The starting design is a 65-residue minibinder with three helices, set against a DUF2507 domain-containing protein from Bacillaceae. All structures and outcomes here are computed rather than measured.

Target sequence: MHWNVFRNRQKPQEYFYNSVENNQIITLLKRAGREPYRKRGFVLESSNNQKSGEMEAVPLFGYELMRDILLPEILGKHTTDILYWGGKSLARRFPLVSLEETEAFFLEAGWGKLSLADDKKDEQIFILSGPFVERRLSLKTDISFKMEAGFLAEQVQSKKKAVTEAAEEIHKRSKTVKFIVRTDPKDKIE

Starting binder: MSEERRELRREAERAYEELRRQARNIPDEILAELLRWAVENIDDTPENIVRMFIERVREVLERRR

A model of the two together, with the target as the first chain:
């Protein structure tokens, strides 16, 4: 079979993912009549939507069904490894420059509130929190934060120019996830 | 492309064709498209990831016997 016949020259990512500007995601949302996600919690909101107290939102259960139930059912026992790679692939499509952009992306993607807890030369510690994270941690099924870990690893790797990997630690008592992102400065990427 | 990656690509293509022939539902079609995408980007896709997709396809097809 000739795989090239399956390529789509009009891939959706060319409209939403190929950006060299810090605000490309925000620009695309505005062109679609939507405003960027607000930092008061996980809510998708359009500034042009002035309905009586209603906000446009994705039902959280529906998002969890797609991410925590259906996707693992499709991918099977390799789900976490594939999601880690998937996170790296997403980071390449959304090259983010600043911590503020990364925090905004995490909110817009429905991943949660991200903060940088420690920033050492070859190690960054991120904390993921918020009501979305707390709800996912309350599910009875195994849940994964490998997609977020892979995204962070690739974002940091792009800046450090050396091989970078990430691991997550789930902290159920504080209802947070800790990402430990480590760079090997001897393993350069040119 | 190395000979090892060429053989991996052919293995992935066979798994893709088999899944497409037997696809029964939207999850099957999504899995097939994910495998196709990984193969189209084979130079940027780690070999272990491609093998994981192939293994998953084989698991899905085995359950249908």

The binder meets the target with its second and third helices and the loop between them. Its I30 and L31 rest on target I74, while its W37, T45, P46, I49 and F53 gather around target W85. Further along helix 3, binder E55 and E59 form salt bridges with target K77.

## Candidate 1: L31F and I49T

Binder L31 in helix 2 touches target I74, and I49 in helix 3 touches target W85. Once L31F and I49T are made, the predicted interaction is undermined, so the start remains the running best. The variant has no reliable placement. Phenylalanine may crowd I74, or the smaller, polar threonine may cover W85 poorly, but their effects cannot be separated.

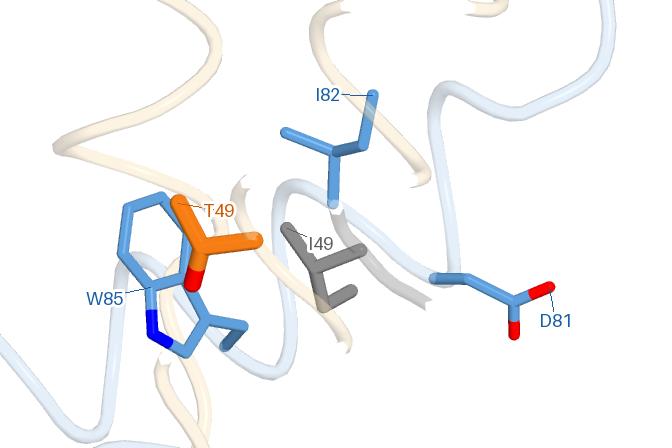
I49T laid onto the earlier pose near target D81, I82 and W85, with the old side chain gray, the new one orange and target residues blue. The close-ups each come from a single predicted structure, whose polar contacts are dashed; the discussion ignores those that don't recur across predictions.

## Candidate 2: F53H

Histidine replaces binder F53, which lies against target I82 and W85. Predicted binding is down against the running best. No clear pose emerges, but a polar ring plausibly suits these two nonpolar neighbors less well.

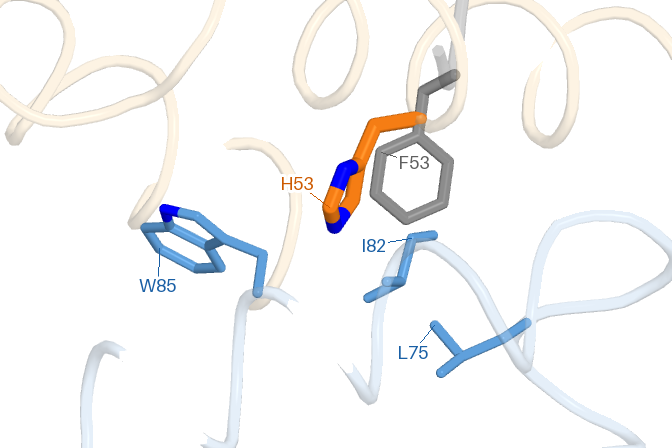
F53H with target L75, I82 and W85.

## Candidate 3: R20Y

Binder R20, in helix 1, has no consistent contact with the target. Under R20Y, predicted affinity holds about steady, and the replacement is not kept. The pose shifts, yet tyrosine finds no lasting partner either, which may be why it matters little.

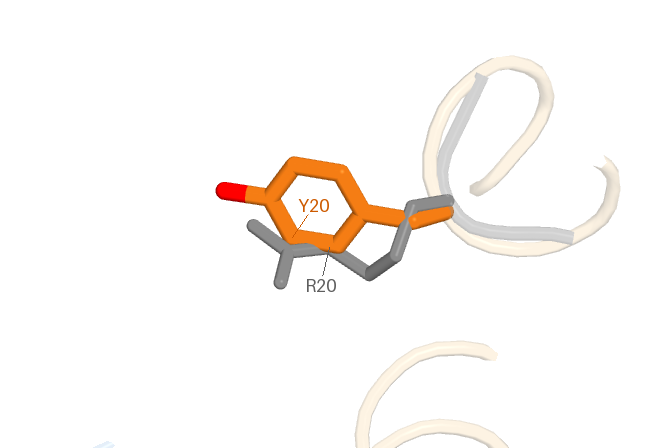
R20Y, with the old binder laid onto the new pose and no target residue close enough to draw.

## Candidate 4: R56L

In helix 3, binder R56 hydrogen-bonds to the backbone of target E73 and I74 and touches L75 and G76. R56L is predicted to favor complex formation and becomes the running best.

Leucine nestles against target L75 and H78. Elsewhere, binder W37 moves from target W85 to S89, A38 picks up target W85, and D44 reaches target R92, while E55 stops packing against target H78. A compact nonpolar side chain may suit the L75 surface enough to outweigh the lost hydrogen bonds, though the wider rearrangement could also contribute.

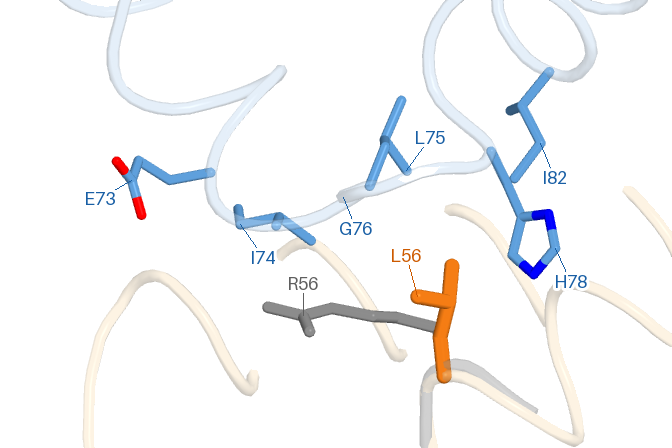
R56L with target E73, I74, L75, G76, H78 and I82.

## Candidate 5: L31V and A38N

Both replacements fall in helix 2, where L31 touches target I74 and A38 now touches target W85. Modelled binding trails the running best by a wide margin, with no dependable pose. Valine may fall short of I74, or asparagine may be too large and polar beside W85; either or both could be responsible.

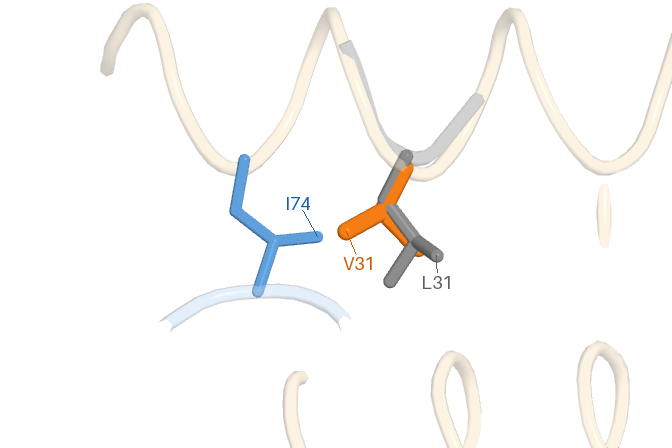
L31V laid onto the earlier pose, beside target I74.

## Candidate 6: R9W

Binder R9 sits in helix 1 without a regular target partner. Modelling R9W suggests much poorer binding. The variant cannot be placed with confidence, and the contacts do not explain the loss.

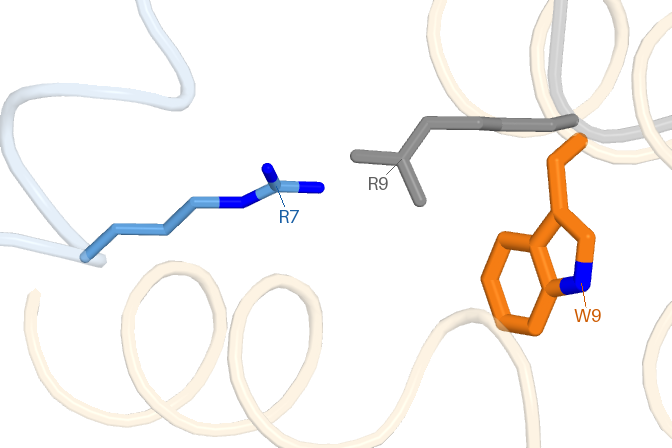
R9W laid onto the earlier pose, near target R7.

## Candidate 7: M52R

Binder M52, in helix 3, lies across target H78, D81 and I82. Once M52R is made, the computed interaction weakens, and the pose is uncertain. Arginine could in principle pair with D81, but its long, charged side chain may fit badly beside H78 and I82.

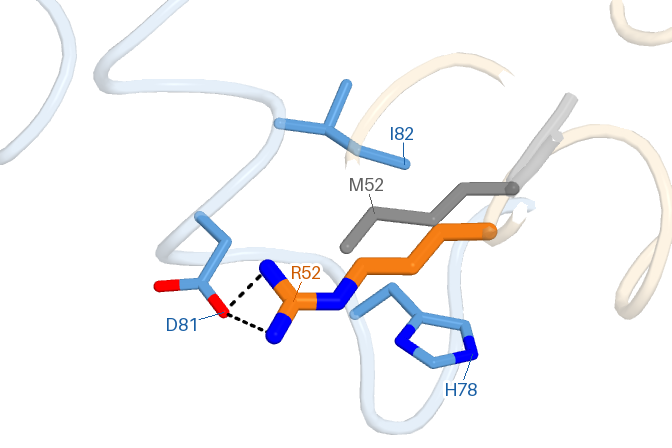
M52R with target H78, D81 and I82.

## Candidate 8: F53A

This replacement removes the binder ring that meets target I82 and W85. Predicted binding is far down from the running best. There is no trustworthy pose to inspect, but alanine probably leaves a gap in the nonpolar packing.

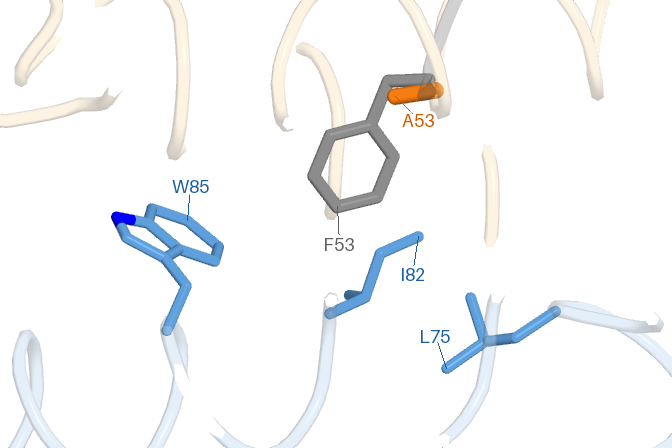
F53A with target L75, I82 and W85.

## Candidate 9: E13W and L31Y

Binder E13, in helix 1, has no stable target contact, while L31 leans on target I74. Under E13W and L31Y, expected affinity drops sharply, and no placement is convincing. A bulky, polar-tipped tyrosine may suit I74 poorly, although E13W could share the blame.

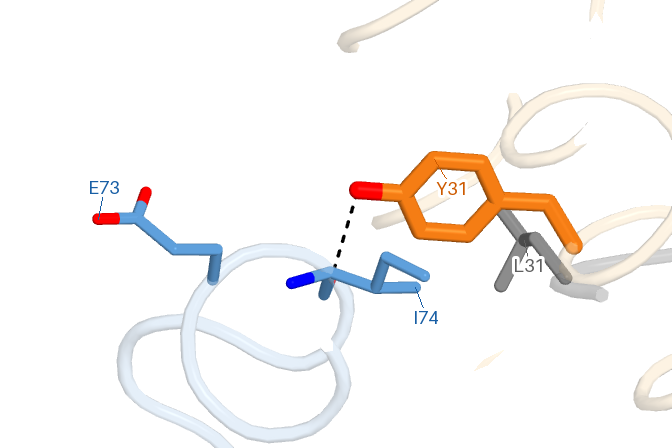
L31Y with target E73 and I74.

## Candidate 10: F53Y

F53Y adds a hydroxyl to the binder ring beside target I82 and W85. It is predicted to strongly disfavor complex formation. The new contacts are unresolved, but the hydroxyl may lack room or a hydrogen-bond partner. As with histidine, polarity seems unwelcome here.

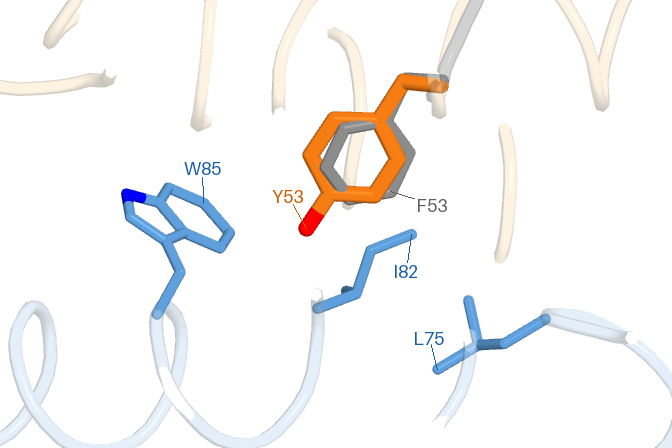
F53Y laid onto the earlier pose, with target L75, I82 and W85.

## Candidate 11: M52Q

Glutamine replaces the binder methionine that spans target H78, D81 and I82. Predicted binding surpasses that of the running best, so M52Q is carried forward with R56L.

Q52 still touches H78 and now hydrogen-bonds to D81. Its neutral amide likely suits this partly polar patch, offering a hydrogen bond at about methionine's length, without arginine's charge or extra reach.

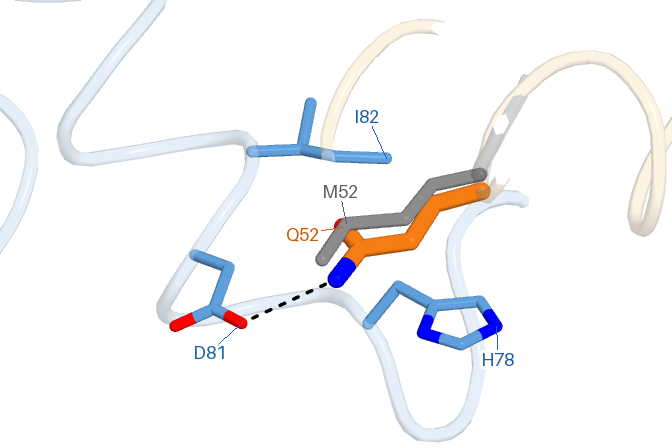
M52Q with target H78, D81 and I82.

## Candidate 12: R36L

Binder R36 belongs to helix 2 but makes no sustained target contact. Modelling R36L suggests essentially unchanged binding, and the running best stays. Leucine does not engage the target either, consistent with a position outside the interface.

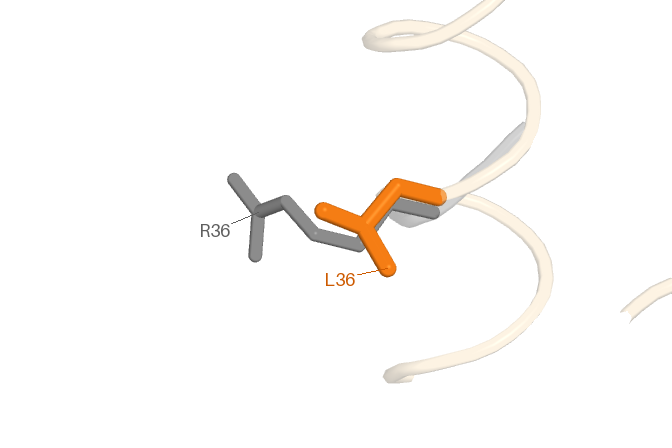
R36L, with no target residue near enough to draw.

## Candidate 13: L31E

Here binder L31, the neighbor of target I74, changes alone. Once L31E is made, the predicted interaction is severely undermined, leaving no credible pose. A charged carboxylate is probably a poor partner for isoleucine's hydrocarbon side chain.

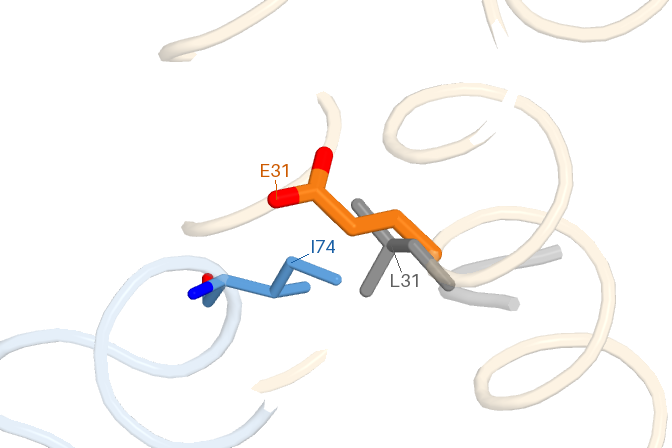
L31E beside target I74.

## Candidate 14: N41D and F53L

Binder N41, in helix 2, has no steady partner, while F53 sits against target I82 and W85. Under N41D and F53L, predicted affinity rises greatly, and both join the running best.

D41 forms salt bridges with target R92 and R93, and L53 keeps the I82 and W85 contacts. Binder E40 also gains a salt bridge to target R93, while binder L34 packs against target W85 and T45 hydrogen-bonds to it. Binder D44 loses its contact with target R92.

Aspartate plausibly complements the paired arginines. Leucine may preserve the nonpolar bulk that alanine lacks, without the polarity of histidine or tyrosine. Neither replacement is tested alone, so neither can claim the gain.

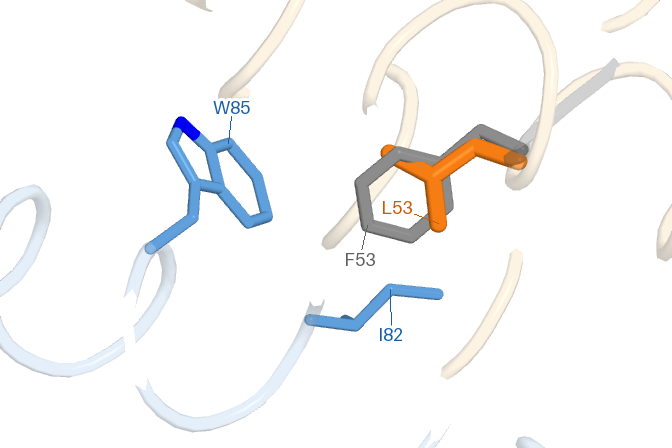
F53L with target I82 and W85, the old binder laid onto the new pose.

## Candidate 15: E40P

Binder E40, in helix 2, now pairs with target R93. E40P is expected to disfavor complex formation heavily and is not kept. No reliable pose remains. Proline removes the negative charge and cannot donate a backbone hydrogen bond, so it may both cost the salt bridge and distort the helix.

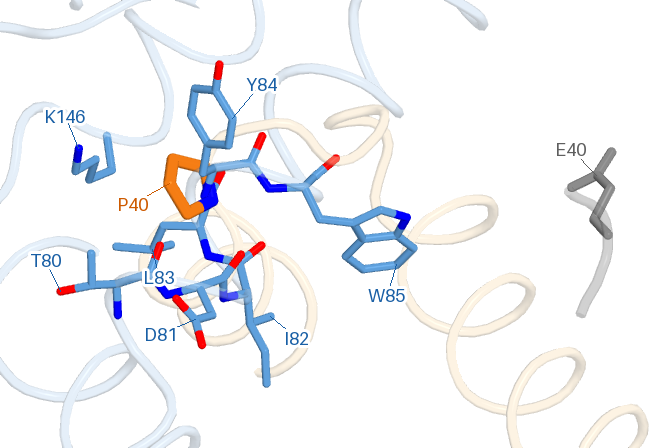
E40P laid onto the earlier pose, with target residues including D81, I82, W85 and K146.

## What this target wants

The best design overall carries N41D, M52Q, F53L and R56L. It is predicted to bind far better than the start, with a confidently modelled interface.

Final binder: MSEERRELRREAERAYEELRRQARNIPDEILAELLRWAVEDIDDTPENIVRQLIELVREVLERRR

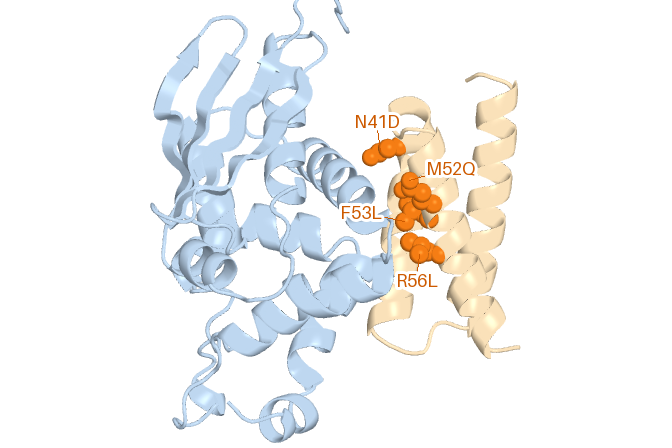
The final complex, with the target pale blue, the binder pale orange and side chains that differ from the start as orange spheres.

The predictions favor a largely nonpolar center. Binder L34, W37, A38, T45, I49 and L53 surround target W85, with I49 and L53 also covering target I82. Binder P27, I30 and L31 cover target I74. Leucine is favored over arginine at binder position 56, beside target L75 and H78, and position 53 appears to need a substantial nonpolar side chain, such as leucine or phenylalanine.

Around that center, they favor matched polar partners: a neutral hydrogen-bonding Q52 for target D81, acidic E55 for target K77, and acidic E40 and D41 facing the target's R92 and R93 patch.

On the binder, the predictions argue against alanine or polar rings at 53, arginine at 52, glutamate at 31 and proline at 40. Every candidate that replaces L31 fares worse, though only L31E isolates that position. Even sites without steady target contacts deserve care: R20Y and R36L change little, but R9W carries a large predicted cost.